# Side-chain substitutions in a minibinder against an Aha1 domain-containing protein

The target was an Aha1 domain-containing protein from Hydrogenophaga.

Target sequence: MTTNNPYGERVSNDTVRIERQLPGTLQDIWAWITENDKREQWMARGTLEQRVGGQVRLEFRHKELTYADDPAPPKYADMAESAQLQGVVTACEPPRLLAHTWGGQGEVRYELSESHGGVRLVITHQRLAGMEDMLSVSAGWHAHLDLLVTRVKGEVRPRYWEHHTRLEAEYARRLAG

Starting binder sequence: DEEEKEEEFKRELRFVFFYYQEGKKKGNFKYFFKAFFQLYKQFKDSKKLLILIIFFFFFLLFQ

The predicted pose of the binder on its target:
Amino acid sequence: MTTNNPYGERVSNDTVRIERQLPGTLQDIWAWITENDKREQWMARGTLEQRVGGQVRLEFRHKELTYADDPAPPKYADMAESAQLQGVVTACEPPRLLAHTWGGQGEVRYELSESHGGVRLVITHQRLAGMEDMLSVSAGWHAHLDLLVTRVKGEVRPRYWEHHTRLEAEYARRLAG
Amino acid sequence: DEEEKEEEFKRELRFVFFYYQEGKKKGNFKYFFKAFFQLYKQFKDSKKLLILIIFFFFFLLFQ
Repeated sequence: MTTNNPYGERVSNDTVRIERQLPGTLQDIWAWITENDKREQWMARGTLEQRVGGQVRLEFRHKELTYADDPAPPKYADMAESAQLQGVVTACEPPRLLAHTWGGQGEVRYELSESHGGVRLVITHQRLAGMEDMLSVSAGWHAHLDLLVTRVKGEVRPRYWEHHTRLEAEYARRLAG
Repeated sequence: DEEEKEEEFKRELRFVFFYYQEGKKKGNFKYFFKAFFQLYKQFKDSKKLLILIIFFFFFLLFQ
């Protein structure tokens, strides 16, 4: 039984989980996560080697994901210019499972399954350092995933920073409880 | 600012072209037309960029 809840949920003290329903095949959505030319359109560009022990070197350029007149708020101004992620692939079972480390201690898993003529994508991001990180990561994944959905469907993309700002306020309420 | 608008146009144009190529492979141009229409709506008030959009559209149709 799959819910239509677009919001991430805290599933433990250090873990958030968020999911989306997407059109297409498992291989289609796998490519959106793993291939640089597709991944850069909703998340980050760079290297993601598809094997356990493989290198992950990604660069987020949020200005390239949104509209020219949608600036980052001051809190995120430096990150919006460029932010980097280095990590190591910890699981890779195409086209269904990818996991890699995230920064120093975090880990993210991407799980794909067939669902009602399309694909269910579940992202689980664990070993977050505290509530501030959980808030930021939850709003970040939510905003990036909404962009992914629009890119997969060829639809109007959201204004990333405007959307992220509203989501951060919403997640502050949701995660406090 | 104007330079940022032009770079944004180029990035979105590459995205429109991506869905044109997917449409040729899969025999379904639904997402190409959605992407192209959004590009047109976004830049229709710029005469320079509107001319480029129209010219690019004709180029895609005749390849």

Every structure here was modelled, and every verdict on binding is a prediction drawn from those models, not a measurement.

## 1. E12R

The first variant replaced E12, in helix 1 of the binder, with arginine. The starting design had no reliable placement on the target, so the glutamate had no known partner. According to the prediction, E12R made the binder worse at holding the target. The variant also lacked a dependable pose, leaving no contacts to explain the decline. The starting design remained the parent sequence.

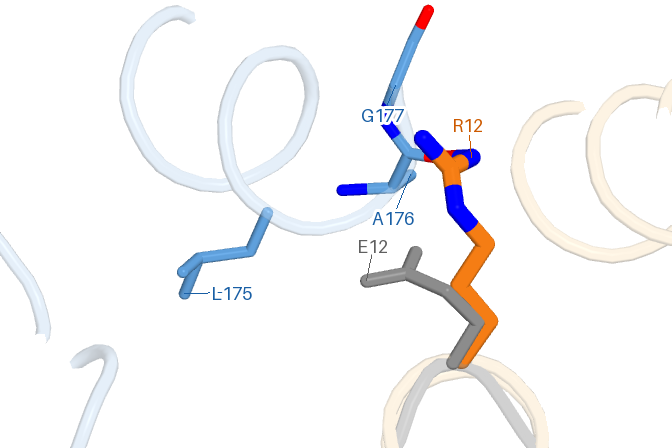
E12R near target residues L175, A176 and G177, with the old binder laid onto the new pose, the old side chain in gray, the new one in orange and the target's residues in blue. In every panel, a dashed line is a polar contact in that particular model; some don't hold up in repeat predictions, and the text doesn't count them.

## 2. Y19K

Y19, further along helix 1, likewise had no assignable contacts. Carrying Y19K, the binder was predicted to attach far more firmly. A defined pose emerged, in which K19 hydrogen-bonded to the backbone of target R151 and V152, near the end of a helix. Helix ends expose carbonyl oxygens, and the flexible, positively charged lysine probably suited them better than a bulky phenol. This variant became the parent sequence.

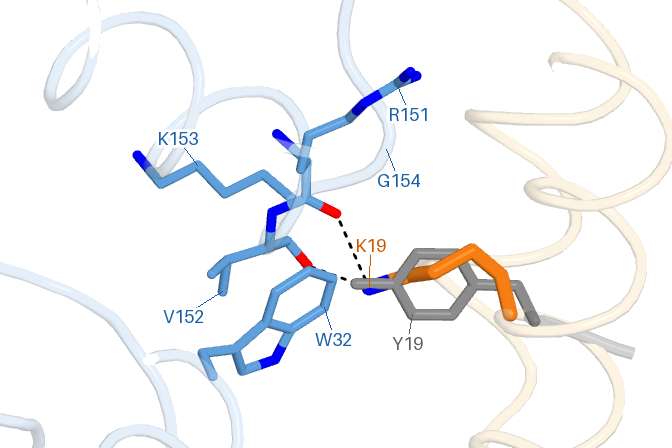
Y19K with target residues W32, R151, V152, K153 and G154.

## 3. A35L

In binder helix 2, A35 formed a main-chain hydrogen bond with the backbone of target G154. After A35L, the computed affinity was lower. The leucine rested against G154, but the hydrogen bond was gone, and a new contact between binder F15 and target W32 did not compensate. A small side chain probably let the backbones approach closely. Alanine was retained.

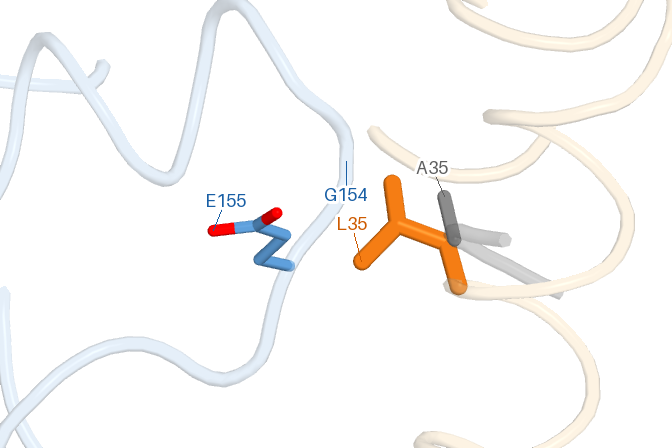
A35L with target residues G154 and E155.

## 4. E12L/Y31E/K34R

Binder E12 formed salt bridges with target R151 and R157 and lay against the latter. In helix 2, Y31 leaned on target P23 and K153, while K34 touched G154 and E155 and paired with the charge of E155. According to the prediction, E12L/Y31E/K34R made the binder much worse at holding the target. No reliable pose survived. Losing the acid at 12 or the ring at 31 seemed more disruptive than exchanging one base for another, but the effects were not separated. The variant was discarded.

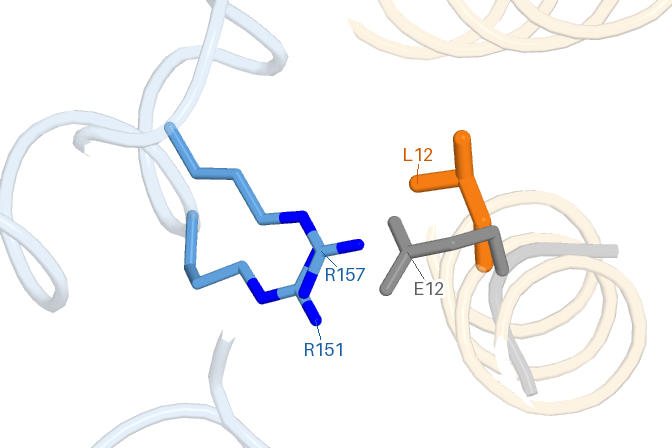
E12L with target residues R151 and R157, the variant overlaid on the earlier pose.

## 5. E8R/F18S/K34P

E8, in binder helix 1, lay against target Y67, hydrogen-bonded to the backbone of A68 and formed a salt bridge with R157. Binder F18 had no persistent partner, and K34 engaged target G154 and E155. With E8R/F18S/K34P, the binder was expected to attach far less firmly. Its placement became uncertain. Arginine at 8 could have repelled R157, and proline could have distorted helix 2 while removing a salt bridge. None of the substitutions was kept.

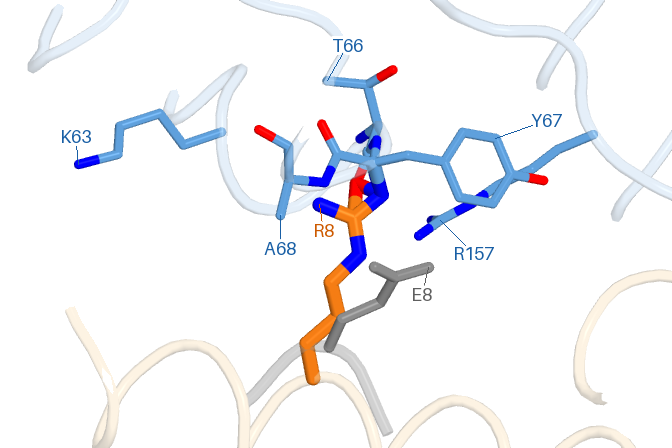
E8R with target residues K63, T66, Y67, A68 and R157.

## 6. Q38N

Q38, in binder helix 2, rested on target V156. After Q38N, the predicted affinity was higher. Asparagine kept that contact and added a hydrogen bond to the backbone of target G154, although binder K34 no longer lay against E155. Shortening the side chain by one methylene apparently brought the amide into register with the loop. The parent sequence now carried Y19K/Q38N.

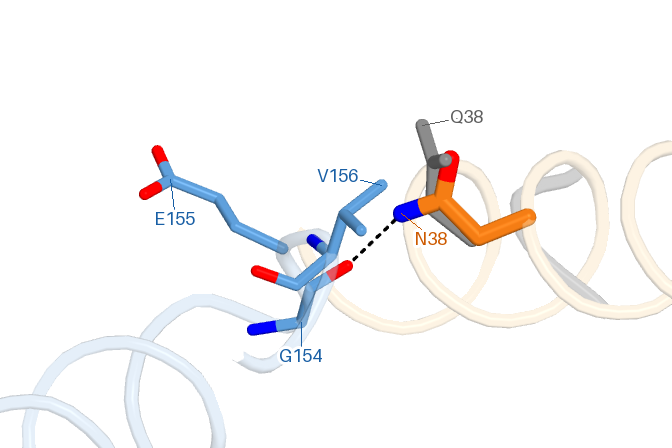
Q38N with target residues G154, E155 and V156.

## 7. E8F/E22R/K34G

Binder E8 bridged target Y67, A68 and R157, while E22, in the same helix, only grazed W32. Binder K34 touched G154 and paired with E155. In the prediction, E8F/E22R/K34G left the binder much worse at holding the target. The model gave no trustworthy pose. Salt-bridging groups had been removed from both helices, and glycine may also have loosened helix 2, though no single cause could be identified. The parent sequence stood.

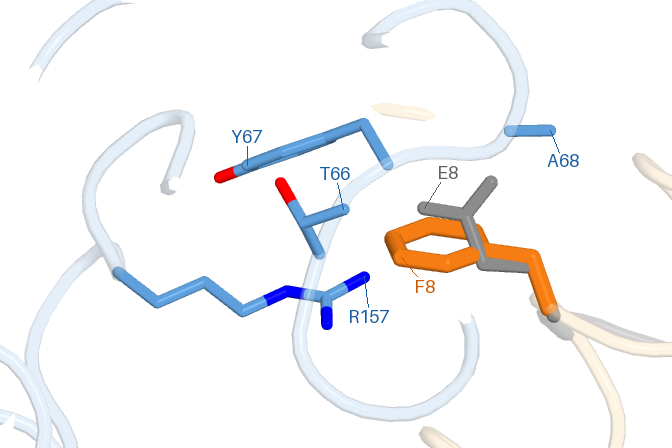
E8F with target residues T66, Y67, A68 and R157, the variant overlaid on the earlier pose.

## 8. E4A/E12R/F18W

All of these positions lay in binder helix 1. E4 brushed target K63 and A68, E12 paired with R151 and R157, and F18 now rested on W32 and K38. Carrying E4A/E12R/F18W, the binder was predicted to attach far less firmly.

A4 still skimmed A68 and W18 kept the phenylalanine's partners, but R12 made only a glancing contact with target V156. Binder R11 left target E64 and sat near the like-charged R157, while binder E8 lost its hydrogen bond to A68. Binder F15 shifted from target Q41 to G154, which A35 also pressed against. Charge reversal at 12 was a plausible, though unisolated, cause. The variant was set aside.

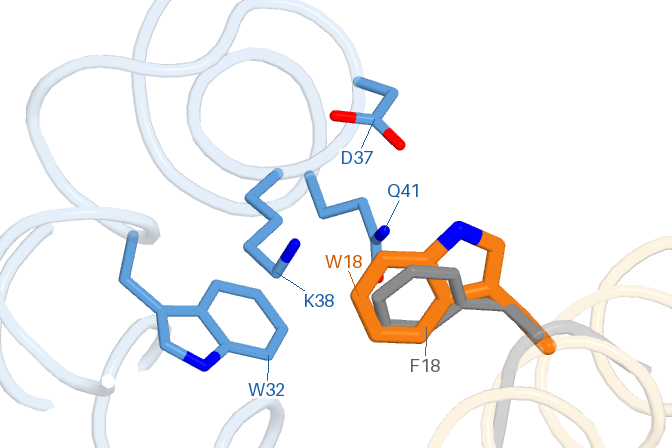
F18W with target residues W32, D37, K38 and Q41.

## 9. E12R/F18W/Q42N

Binder E12 again began paired with the target arginines, and F18 against target W32 and K38. Q42, in binder helix 2, touched target Y67. After E12R/F18W/Q42N, the modelled affinity was much lower. No dependable pose remained. The result was consistent with repulsion between R12 and the arginines, although the larger ring at 18 and shorter reach at 42 could have contributed. Nothing was carried forward.

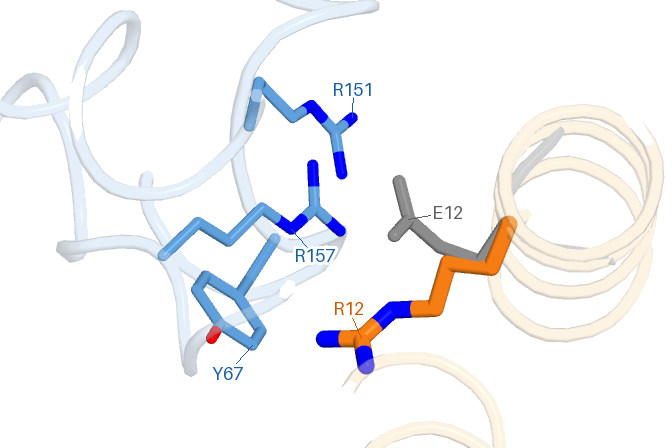
E12R with target residues Y67, R151 and R157, the variant overlaid on the earlier pose.

## 10. R11H

R11, in binder helix 1, lay against target E64. According to the prediction, R11H made the binder far worse at holding the target. Histidine still touched E64 and also reached Q41, so the contacts alone did not explain the loss. The long, positive arginine may have complemented this acidic spot better than a short, mostly neutral imidazole. Arginine stayed.

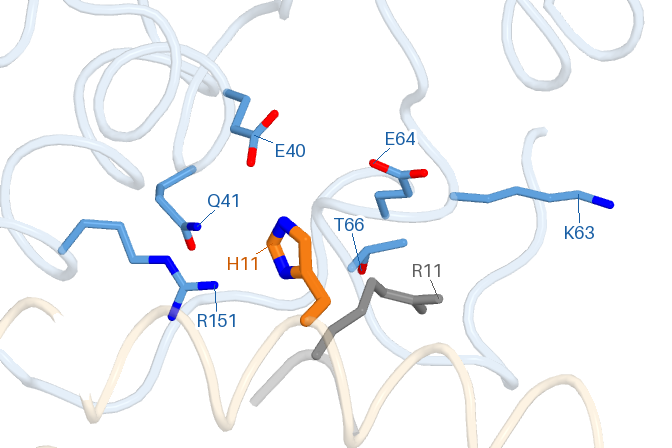
R11H with target residues E40, Q41, K63, E64, T66 and R151.

## 11. K5F/E8V/N38Y

Near the start of binder helix 1, K5 made slight contact with target A68, and E8 engaged Y67, A68 and R157. Binder N38 bonded to the G154 backbone and touched V156. With K5F/E8V/N38Y, the binder was expected to attach much less firmly. It could not be placed with confidence. Valine could not reproduce the glutamate's polar bonds, and tyrosine may have been too large for the site at 38. The parent sequence was unchanged.

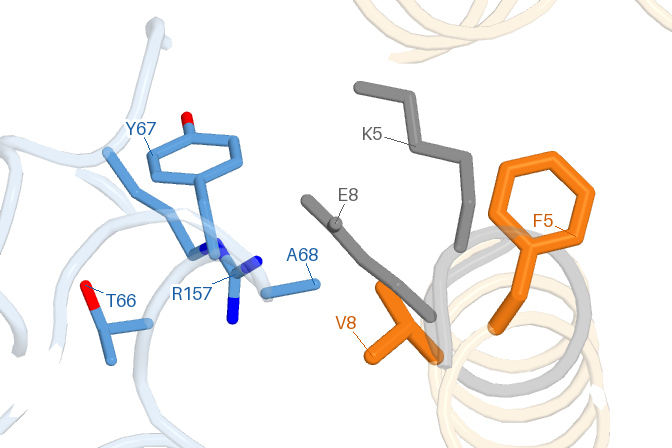
E8V and K5F with target residues T66, Y67, A68 and R157.

## 12. E8M

This variant changed only binder E8, the partner of target Y67, A68 and R157. After E8M, the computed affinity was lower. Methionine stayed against Y67 but made neither the hydrogen bond nor the salt bridge. Binder E12, K34 and Q42 also lost close packing with target R157, G154 and Y67, respectively. The carboxylate therefore seemed to contribute something that nonpolar contact could not replace, and glutamate was kept.

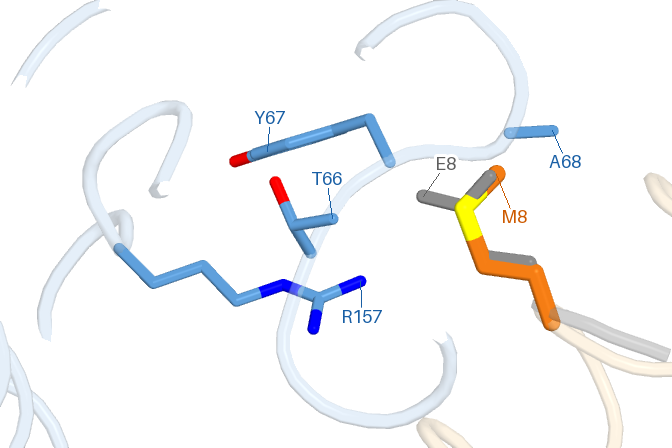
E8M with target residues T66, Y67, A68 and R157.

## 13. K5F/E8Y/F18D

In the parent sequence, K5 skimmed target A68, E8 joined Y67 and A68 to R157, and F18 covered target W32 and K38. The prediction was that K5F/E8Y/F18D made the binder much worse at holding the target.

Y8 retained only the contact with Y67, and neither F5 nor D18 had a lasting partner. Binder F15 moved from target Q41 to G154, while binder E12 and K34 eased away from R157 and G154. The steeper decline than with E8M may have reflected the added loss of nonpolar surface at 18. The variant was dropped.

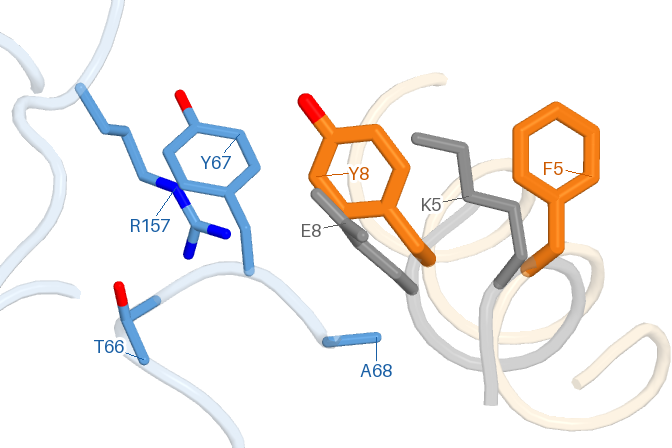
E8Y and K5F with target residues T66, Y67, A68 and R157.

## 14. F15L

F15, in binder helix 1, sat against target Q41 and R151. Carrying F15L, the binder was predicted to attach less firmly. Leucine kept the same partners, but its neighbours rearranged. Binder F18 traded target W32 and K38 for D37 and Q41, K19 came against V152, and E12 lay less closely on R157. The broad ring probably filled the space better and helped position the helix. Phenylalanine was retained.

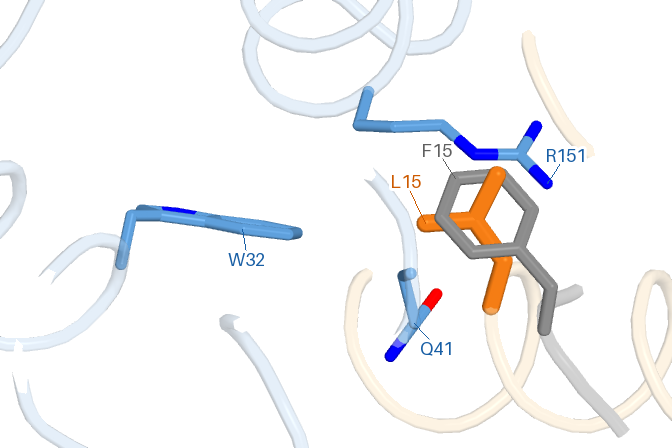
F15L with target residues W32, Q41 and R151.

## 15. E8K/R11L/E22Q

Along binder helix 1, E8 engaged target Y67, A68 and R157, R11 lay against E64, and E22 just reached W32. After E8K/R11L/E22Q, the predicted affinity was far lower. The pose was no longer well defined. Substitutions at 8 and 11 had each been unfavorable alone, so disturbing both charges was a likely explanation, while the effect of E22Q remained unknown. The parent sequence was kept.

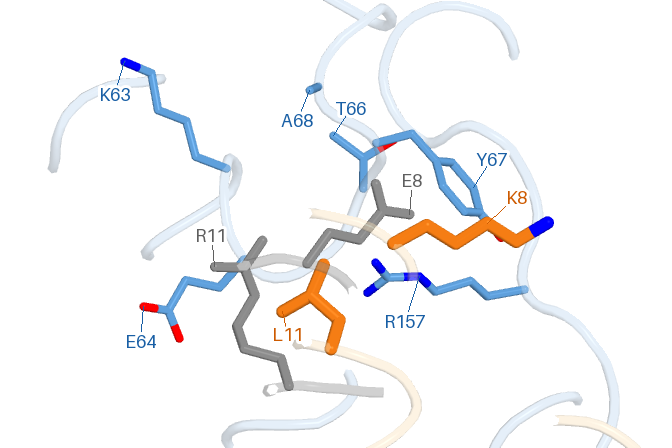
E8K and R11L with target residues K63, E64, T66, Y67, A68 and R157.

## 16. E12M/F15L/K19Q

Binder E12, F15 and K19 all met target R151, through a salt bridge, side-chain contact and a hydrogen bond to its backbone, respectively. They also reached R157, Q41 and V152, in that order. According to the prediction, E12M/F15L/K19Q made the binder much worse at holding the target. No credible pose was found. F15L alone had cost less, suggesting that removing the charges on either side added to the damage. The variant was not pursued.

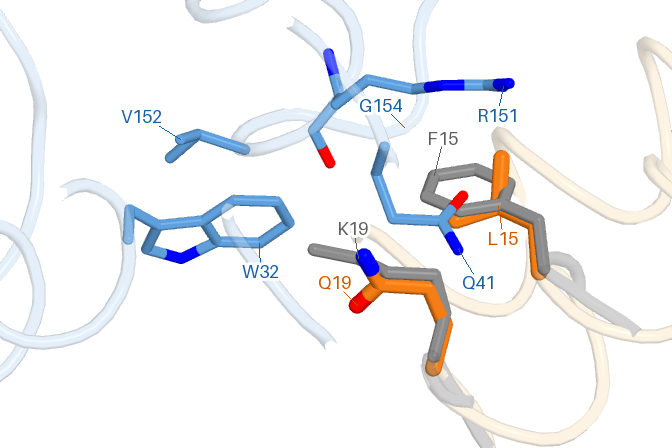
F15L and K19Q with target residues W32, Q41, R151, V152 and G154, the variant overlaid on the earlier pose.

## 17. N38D

Binder N38 hydrogen-bonded to the backbone of target G154 and touched V156. With N38D, the binder was expected to attach far less firmly. Aspartate stayed against V156 but bonded to that residue's backbone instead. Contact with G154 was lost by binder K34 and gained by F15. Although similar in shape to asparagine, aspartate cannot donate a hydrogen bond to a carbonyl, and its charge may have been unwelcome near target E155. Asparagine remained.

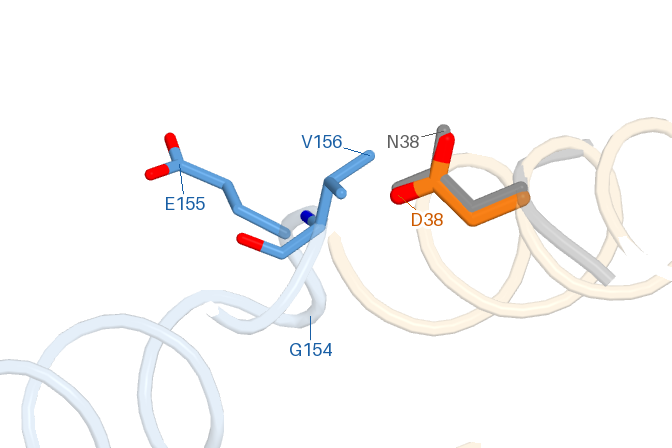
N38D with target residues G154, E155 and V156.

## 18. F18M/K34R/F58L

Binder F18 rested on target W32 and K38, and K34 touched G154 and paired with E155. F58, in binder helix 3, had no consistent target contact. After F18M/K34R/F58L, the computed affinity was higher.

M18 kept the earlier partners and extended to target Q41. R34 preserved the lysine's interactions, lay along E155 and added a hydrogen bond to the backbone of target K153. L58 stayed clear of the interface. Methionine's flexibility and arginine's additional hydrogen-bond donors could both have helped, but neither was tested alone. The earlier decline with E12L/Y31E/K34R thus probably arose from the accompanying substitutions. This variant became the parent sequence.

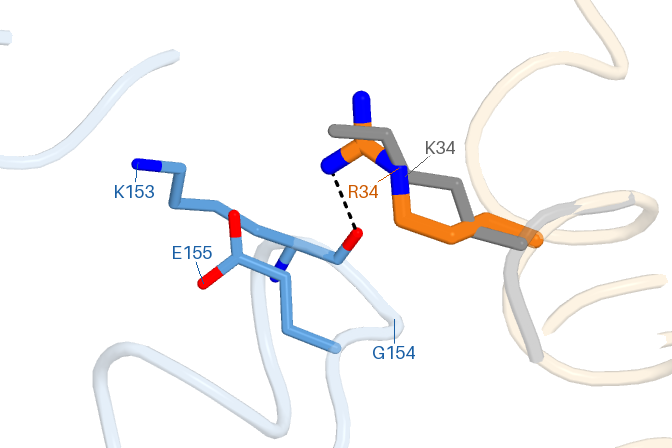
K34R with target residues K153, G154 and E155.

## The final design and the target's preferences

The best design carried F18M/Y19K/K34R/Q38N/F58L. It had a confidently modelled interface and was predicted to bind far better than the starting design.

Final binder sequence: DEEEKEEEFKRELRFVFMKYQEGKKKGNFKYFFRAFFNLYKQFKDSKKLLILIIFFFLFLLFQ

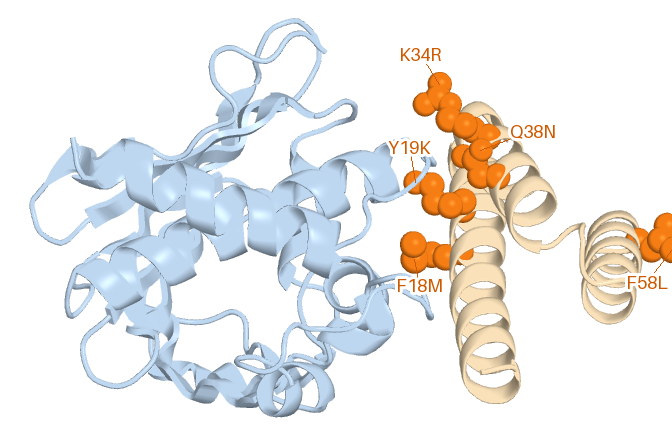
The final complex, with the target in pale blue, the binder in pale orange and side chains that differ from the start as orange spheres.

The predictions favored a binder whose first two helices met the target's R151–R157 segment and its neighbours. On helix 1, they favored glutamates at 8 and 12 facing the target arginines, and lysine at 19 bonding to the backbone of R151 and V152. Arginine was preferred at 11, where it finally also bonded to the backbone of target E64. Position 15 suited an aromatic ring against target Q41 and R151, and position 18 a nonpolar side chain such as methionine against W32 and K38. Binder K26 paired with target D28 but was never varied.

On helix 2, the predictions favored a base at 34 beside target E155, a small residue at 35 against G154, and a short, neutral amide at 38. Binder Y31 and Q42 added contacts with target P23/K153 and Y67, respectively, though neither was tested alone.

The models argued against removing or reversing the charges at 8, 11 and 12, shrinking the ring at 15, enlarging position 35 or placing an acid at 38. Proline or glycine at 34 and small polar residues at 18 also looked unpromising, but were seen only alongside other substitutions.